# Shaping a nanobody against an Aha1 family protein

The target is an Activator of Hsp90 ATPase 1 (Aha1) family protein, or possibly one domain of it. Its site spans a helical stretch and neighbouring strands and loops.

Target sequence: MNVTSEAKAADLGREIVLVRDIDAPRDVVFSLWTEPKHLLHWWGPHNCSAPSVSVDLREGGAWRHCILGPDGKEYWSRGTYLEISPPERLVFTFAWENEDGKPGHEMHVTIELEERGEGTHLLFRKRELPSDVEFKLQSGGWAEALEKVVAYAEAQAKGRNR

Starting nanobody: EVQLQESGGGLVQAGGSLRLSCAASGSIASSNYMGWYRQAPGKQREVVAVILSDGGPLYVDSVKGRFTISRDNAKNTVYLQMNSLKPEDTAVYYCNVGDIMILNGREWGKGTLVTVSS

Backbone model:
Amino acid sequence: MNVTSEAKAADLGREIVLVRDIDAPRDVVFSLWTEPKHLLHWWGPHNCSAPSVSVDLREGGAWRHCILGPDGKEYWSRGTYLEISPPERLVFTFAWENEDGKPGHEMHVTIELEERGEGTHLLFRKRELPSDVEFKLQSGGWAEALEKVVAYAEAQAKGRNR
Amino acid sequence: EVQLQESGGGLVQAGGSLRLSCAASGSIASSNYMGWYRQAPGKQREVVAVILSDGGPLYVDSVKGRFTISRDNAKNTVYLQMNSLKPEDTAVYYCNVGDIMILNGREWGKGTLVTVSS
Repeated sequence: MNVTSEAKAADLGREIVLVRDIDAPRDVVFSLWTEPKHLLHWWGPHNCSAPSVSVDLREGGAWRHCILGPDGKEYWSRGTYLEISPPERLVFTFAWENEDGKPGHEMHVTIELEERGEGTHLLFRKRELPSDVEFKLQSGGWAEALEKVVAYAEAQAKGRNR
Repeated sequence: EVQLQESGGGLVQAGGSLRLSCAASGSIASSNYMGWYRQAPGKQREVVAVILSDGGPLYVDSVKGRFTISRDNAKNTVYLQMNSLKPEDTAVYYCNVGDIMILNGREWGKGTLVTVSS
């Protein structure tokens, strides 16, 4: 009986899948995910800011970002880049930090960008969500964050045409 | 800034019930959820239940059917009714108010201890 890989797939938990059509070229959209100056503008859901980001953009390189919520609390997350294929694909690990600063449950994020005319079709996938609660909350949060990505990417593309 | 105070913990025999309360002071903006977490000795803090400002409650599988989260907006208070308690429910229980996606903040209150004896 071949149990191992199928059992692991069944135990991976929930997956968030979000899709956006963006009126901006893929190189602009990709830069928003990889350049600290851009990450500082959009990282986090509505009503949050990103006071600190850190990117070592290479396979095996680390990232670590902060979300400052309206409650005044800092929420840190970090991970490792697994695949960097500009302008079309980015894969990295993701974990929220516990109170002691150590990473919690590890998840995987995949960003895929396809050309659609002069714009971009973005596919966001995040897997291994550990519960229905975390799945629901993070789905909402990433939907809000992607609204910021769309708006900022489109503004950046307009700035290039001027 | 929101300040949270948990209460209602105690010692109870397996099969029993407890009701936890969390009073919020200060301004609660358009928060997307209030929720309960718990931390057993030697384990990481885990979410138990959340209640969205305009949505229904959500529960982790281990407490579905036994726990009920509810909200009294007039009192700025969230409750956790815990029925059919098991020794595995023994933990310090914390409440939180947060935005969508944001879990595991760095600032936590004292919580309220629930001990379930067999």

All structures and binding effects here are computed, not measured. Residues are numbered sequentially along each chain, not by an antibody scheme. Every replacement is in the nanobody, and each mutant is built on and compared with the best design so far, the incumbent.

## 1. Positions 100 and 103

In the CDR3 loop, Ile100 grazes target Pro45, Leu137 and Glu144, while Leu103 rests on target Glu134. What happens with histidine in place of Ile100 and arginine in place of Leu103?

Prediction: The mutant is predicted to bind worse, with no reliable pose. Added polarity may suit this surface poorly, but either replacement could be responsible.

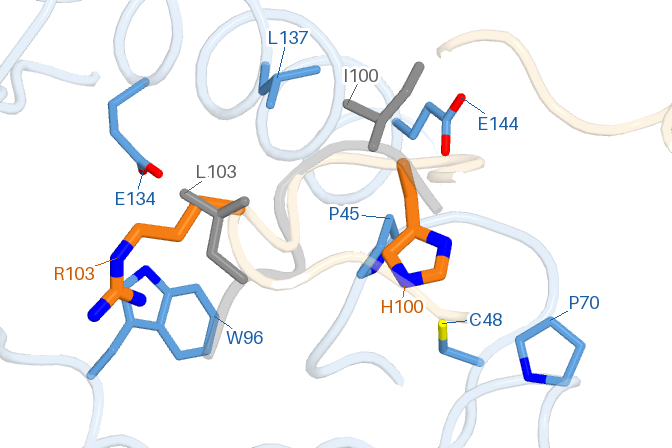
His100 and Arg103 with target residues including Pro45, Glu134 and Leu137, with old side chains gray, new ones orange and the target blue. These views use one predicted model apiece and draw its polar contacts as dashes; the text goes by what most predictions agree on, which may be fewer bonds.

## 2. Position 59

Tyr59 in CDR2 only brushes target Val133. Does histidine in its place matter?

Prediction: Predicted binding is essentially unchanged, so the incumbent stays. Histidine brushes Val133 too, suggesting a peripheral position.

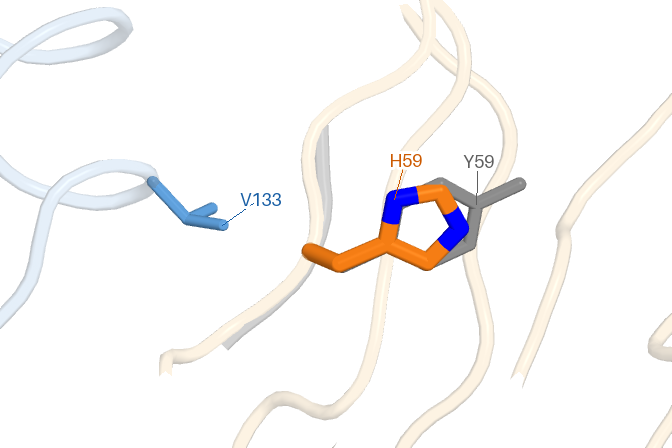
Histidine in place of Tyr59, with target Val133.

## 3. Positions 101 and 102

In CDR3, Met101 lies against target Leu137, Gln138 and Gly141, and Ile102 against target Pro45 and Tyr75. What about glycine in place of Met101 and leucine in place of Ile102?

Prediction: This better predicted binder becomes the incumbent. Gly101 forms a backbone-to-backbone hydrogen bond with Leu137, and Leu102 adds target Ile67 to its contacts. Glycine may let the loop approach the helix while leucine fills a hydrophobic patch, though their contributions are not separated.

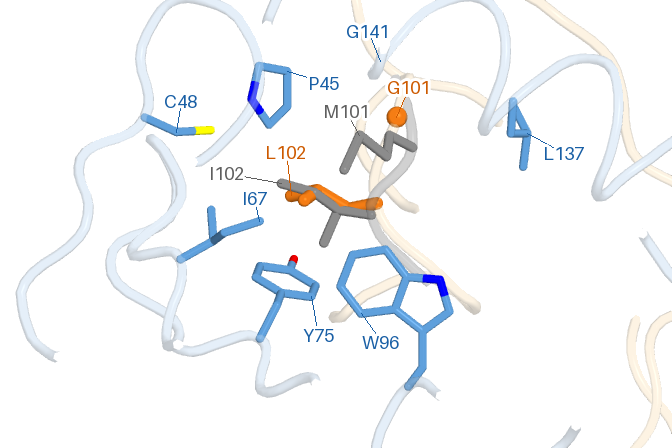
Gly101 and Leu102 with target residues including Pro45, Ile67, Tyr75 and Leu137.

## 4. Positions 59 and 103

Tyr59 skims target Asp132 and Val133, and Leu103 touches target Glu134. How do phenylalanine in place of Tyr59 and tyrosine in place of Leu103 fare?

Prediction: The pair is predicted to weaken binding. Phe59 makes no lasting contact, while Tyr103 meets target Trp96 and hydrogen-bonds to target Asn98. These favorable-looking contacts leave the loss unexplained.

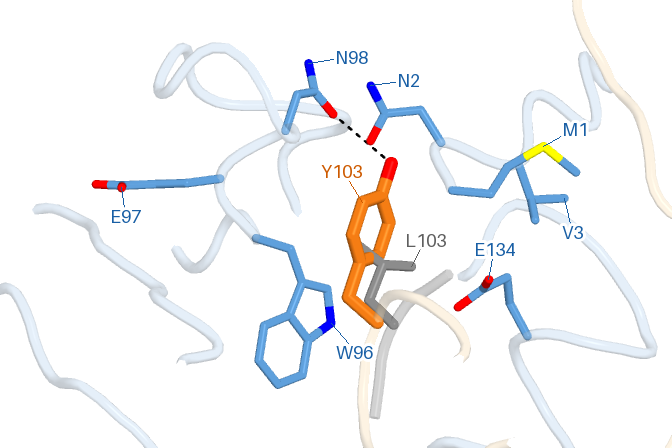
Tyrosine in place of Leu103, with target residues including Trp96, Asn98 and Glu134.

## 5. Positions 105 and 106

In CDR3, Gly105 grazes target Tyr75, and Arg106 lies along target Asp71, Lys73 and Tyr75. What follows from aspartate in place of Gly105 and leucine in place of Arg106?

Prediction: Predicted binding is far weaker, and the pose is uncertain. The loop may miss glycine's flexibility, or the positive charge near Asp71.

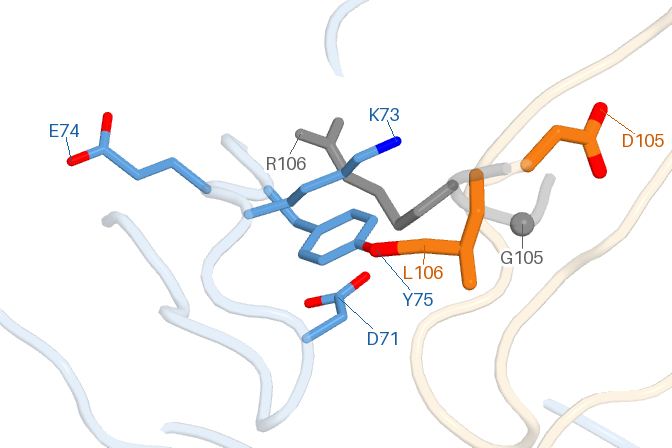
Asp105 and Leu106 with target Asp71, Lys73, Glu74 and Tyr75.

## 6. Positions 33 and 101

Tyr33 in CDR1 leans on target Leu137, Gly101's hydrogen-bond partner. What do phenylalanine in place of Tyr33 and serine in place of Gly101 do?

Prediction: The mutant is a much poorer predicted binder, without a dependable pose. Even serine might crowd the backbone contact, although the lost tyrosine hydroxyl could also matter.

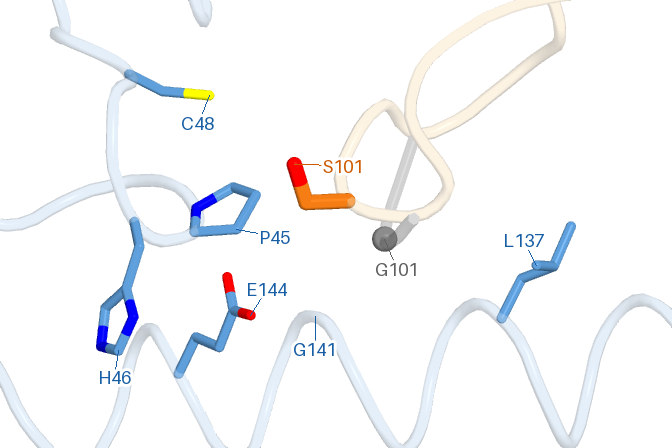
Serine in place of Gly101, laid onto the earlier design's pose, with target residues including Leu137 and Gly141.

## 7. Position 100

Ile100 now sits against target Leu137 and Gly140. What changes with leucine in its place?

Prediction: Leucine is predicted to bind worse, and no clear pose emerges. The two are isomers, so isoleucine's branching near the backbone probably matters for fit or loop shape.

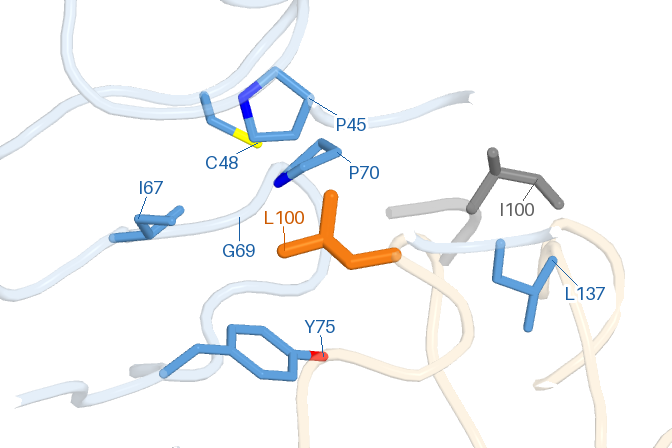
Leucine in place of Ile100, with target residues including Pro45, Tyr75 and Leu137.

## 8. Positions 33 and 101

Tyr33 and Gly101 both engage target Leu137. What about glutamate in place of Tyr33 and glutamine in place of Gly101?

Prediction: These replacements are predicted to destabilize the complex greatly, leaving no trustworthy pose. A charge beside hydrophobic Leu137, bulk at 101, or both may be the cause.

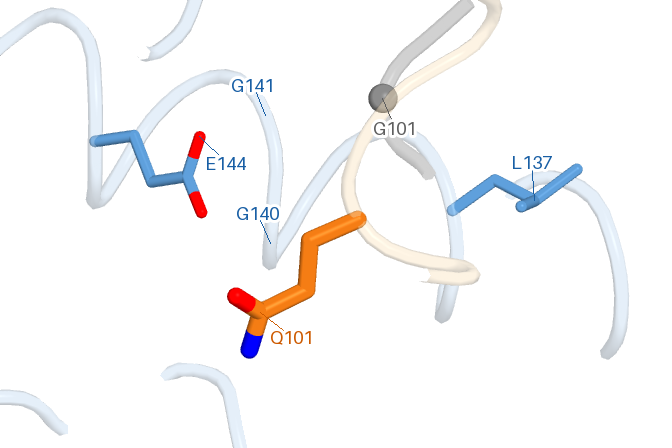
Glutamine in place of Gly101, with target Leu137, Gly140, Gly141 and Glu144.

## 9. Positions 101 and 102

Gly101 bonds to target Leu137, and Leu102 covers target Pro45, Ile67 and Tyr75. How do tryptophan in place of Gly101 and arginine in place of Leu102 compare?

Prediction: The mutant is predicted to bind far worse and cannot be placed with confidence. Tryptophan may obstruct the loop's approach, and arginine would bring charge to a hydrophobic patch.

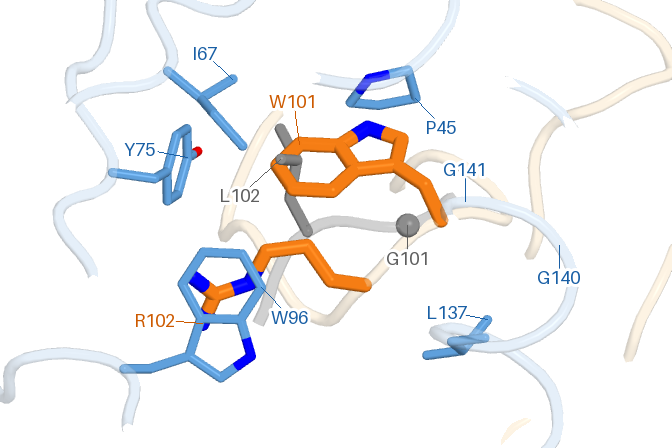
Trp101 and Arg102 with target residues including Pro45, Ile67, Tyr75 and Leu137.

## 10. Positions 103 and 106

Leu103 contacts target Glu134, and Arg106 contacts target Asp71, Lys73 and Tyr75. What comes of phenylalanine in place of Leu103 and lysine in place of Arg106?

Prediction: Predicted binding is stronger, and both replacements enter the incumbent. Phe103 rests on target Trp96, Lys106 retains Lys73 and Tyr75, and Leu102 now reaches target Cys48. Aromatic packing may help, but Tyr103 also reached Trp96 in a poorer mutant, so the credit stays with the pair.

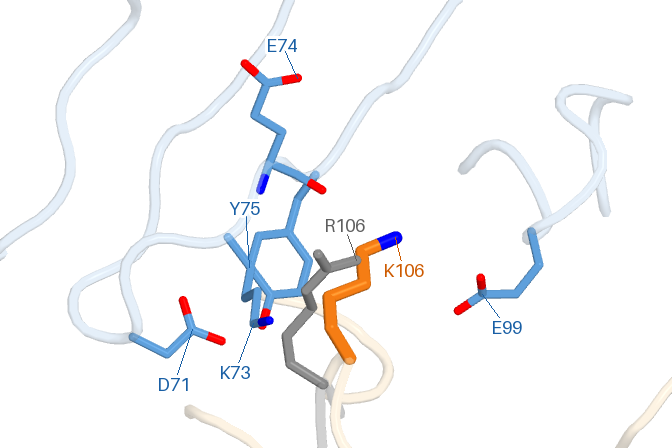
Lysine in place of Arg106, with target residues including Asp71, Lys73 and Tyr75.

## 11. Position 31

Ser31 in CDR1 has no regular contact with the target. What does phenylalanine in its place do?

Prediction: It is predicted to weaken binding sharply, and the pose becomes unreliable. The contacts offer no explanation; perhaps the ring disturbs CDR1.

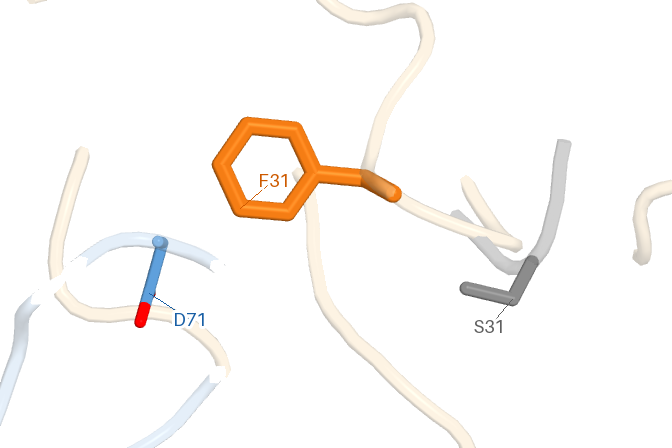
Phenylalanine in place of Ser31, laid onto the earlier design's pose, with target Asp71.

## 12. Position 58

Leu58 in CDR2 rests on target Val133 and Lys136. How does valine in its place fare?

Prediction: Valine is predicted to stabilize the complex and is carried forward. It keeps those contacts and adds target Asp132, suggesting that a shorter side chain seats better against the helix. Elsewhere, Lys106 gains a backbone hydrogen bond with target Tyr75, while Ile100 loses touch with target Leu137 and Trp108 loses its hydrogen bond to target Glu99.

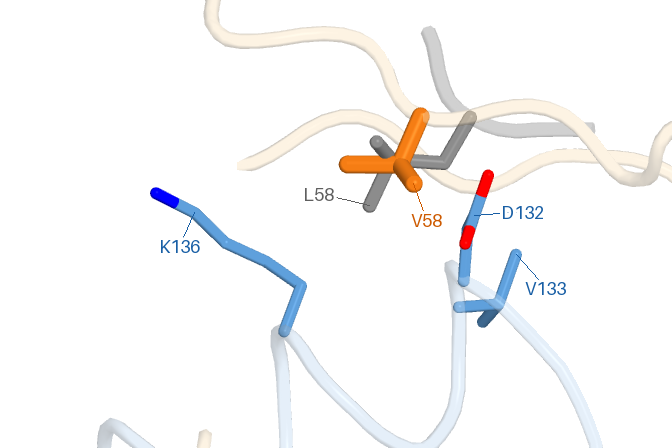
Valine in place of Leu58, with target Asp132, Val133 and Lys136.

## 13. Positions 58 and 102

Val58 touches target Asp132, Val133 and Lys136; Leu102 touches target Pro45, Cys48, Ile67 and Tyr75. What happens with leucine in place of Val58 and isoleucine in place of Leu102?

Prediction: The result is a far poorer predicted binder. Leu58 gives up Asp132, and Ile102 keeps only Tyr75. Valine has already outperformed leucine at 58, and the thinner packing at 102 probably adds to the loss.

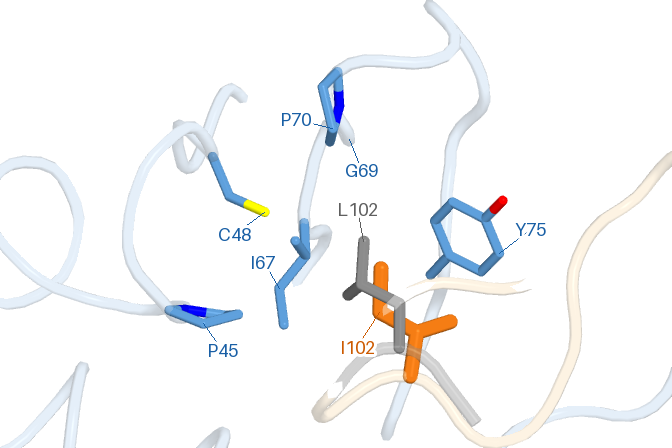
Isoleucine in place of Leu102, with target residues including Pro45, Cys48, Ile67 and Tyr75.

## 14. Positions 31 and 100

Ser31 has no steady partner, and Ile100 touches target Gly140. What about phenylalanine in place of Ser31 and tyrosine in place of Ile100?

Prediction: Predicted binding is much weaker. Tyr100 spreads over target Leu137, Gly140, Gly141 and Glu144, while Phe31 finds no partner. Phe31 alone was already damaging, so tyrosine's own effect is unclear.

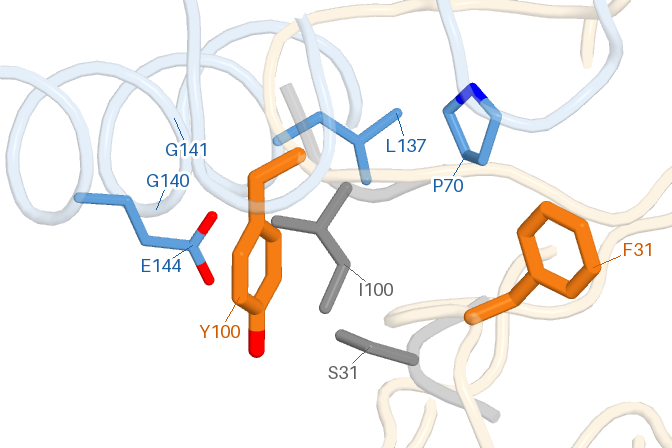
Phe31 and Tyr100 with target residues including Pro70, Leu137, Gly140 and Glu144.

## 15. Position 104

Asn104 in CDR3 just brushes target Tyr75. Does glutamine in its place make a difference?

Prediction: The mutant is predicted to bind better and takes over as incumbent. Gln104 also only brushes Tyr75, Phe103 loses a contact with target Glu134, and Lys106 loses its backbone bond with Tyr75. The contacts do not account for the gain.

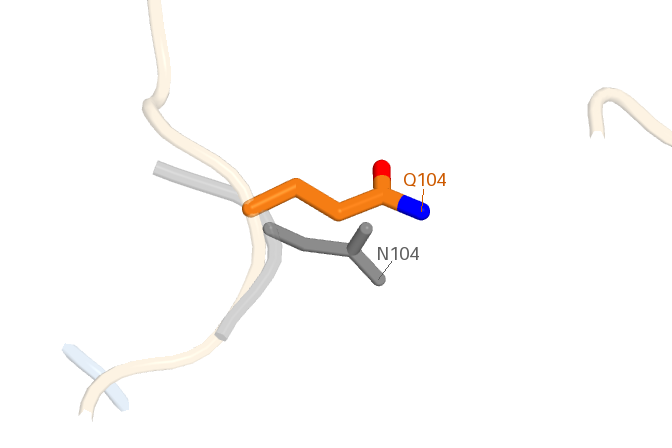
Glutamine in place of Asn104, with no target residue near enough to draw.

## 16. Positions 100 and 105

Ile100 lies on target Leu137 and Gly140, and Gly105 skims target Tyr75. What do aspartate in place of Ile100 and asparagine in place of Gly105 bring?

Prediction: They are predicted to destabilize the complex severely, with no convincing pose. Aspartate would put charge against a nonpolar surface, and asparagine may restrict the loop.

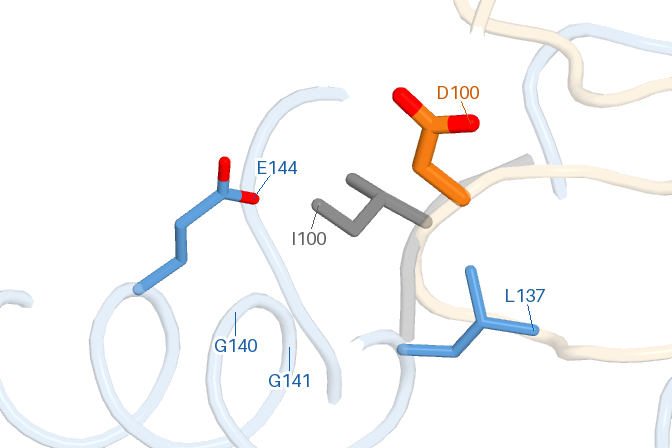
Aspartate in place of Ile100, with target Leu137, Gly140, Gly141 and Glu144.

## 17. Position 99

Asp99 in CDR3 touches target Pro70 and lies close to target Asp71. How does isoleucine in its place compare?

Prediction: Isoleucine is predicted to strengthen binding and is kept. It packs against both Pro70 and Asp71, probably relieving repulsion between like charges while offering the proline a nonpolar partner.

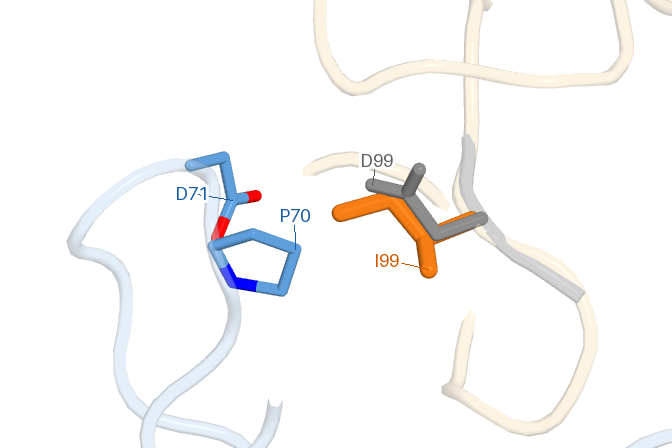
Isoleucine in place of Asp99, with target Pro70 and Asp71.

## What the target wants

The last mutant is the best overall, a far better predicted binder than the start, with a confidently modelled interface. It carries Val58, Ile99, Gly101, Leu102, Phe103, Gln104 and Lys106.

Final nanobody: EVQLQESGGGLVQAGGSLRLSCAASGSIASSNYMGWYRQAPGKQREVVAVILSDGGPVYVDSVKGRFTISRDNAKNTVYLQMNSLKPEDTAVYYCNVGIIGLFQGKEWGKGTLVTVSS

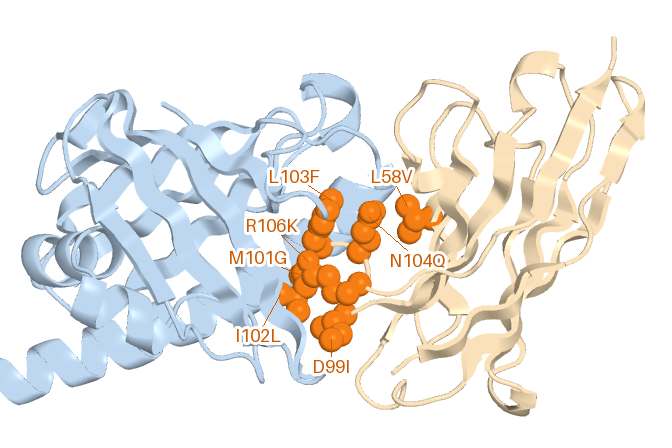
The final complex, with the target pale blue, the nanobody pale orange and side chains that differ from the start as orange spheres.

The predictions favor a closely fitting, largely nonpolar CDR3. That means an uncharged isoleucine at 99 beside target Pro70 and Asp71, isoleucine at 100 against target Leu137 and Gly140, and glycine at 101 bonding to the Leu137 backbone. It also means leucine at 102 across target Pro45, Cys48, Ile67 and Tyr75, phenylalanine at 103 on target Trp96, and lysine at 106 along target Lys73 and Tyr75. The residues at 101 and 102, like those at 103 and 106, earn their support as a pair. Glutamine is favored at 104 for unclear reasons.

Outside CDR3, the predictions favor compact valine at 58 against target Val133 and its neighbours, and the best design retains Tyr33 on target Leu137. Salt bridges, never varied here, join nanobody Asp61, Lys64 and Glu107 to target Arg14, Asp132 and Lys73, respectively.

The predictions argue against phenylalanine at 31, leucine at 100 and a negative charge at 99. More tentatively, since the evidence comes from paired replacements, they discourage charge at 100 or 102 and giving up Tyr33, Gly101 or Gly105.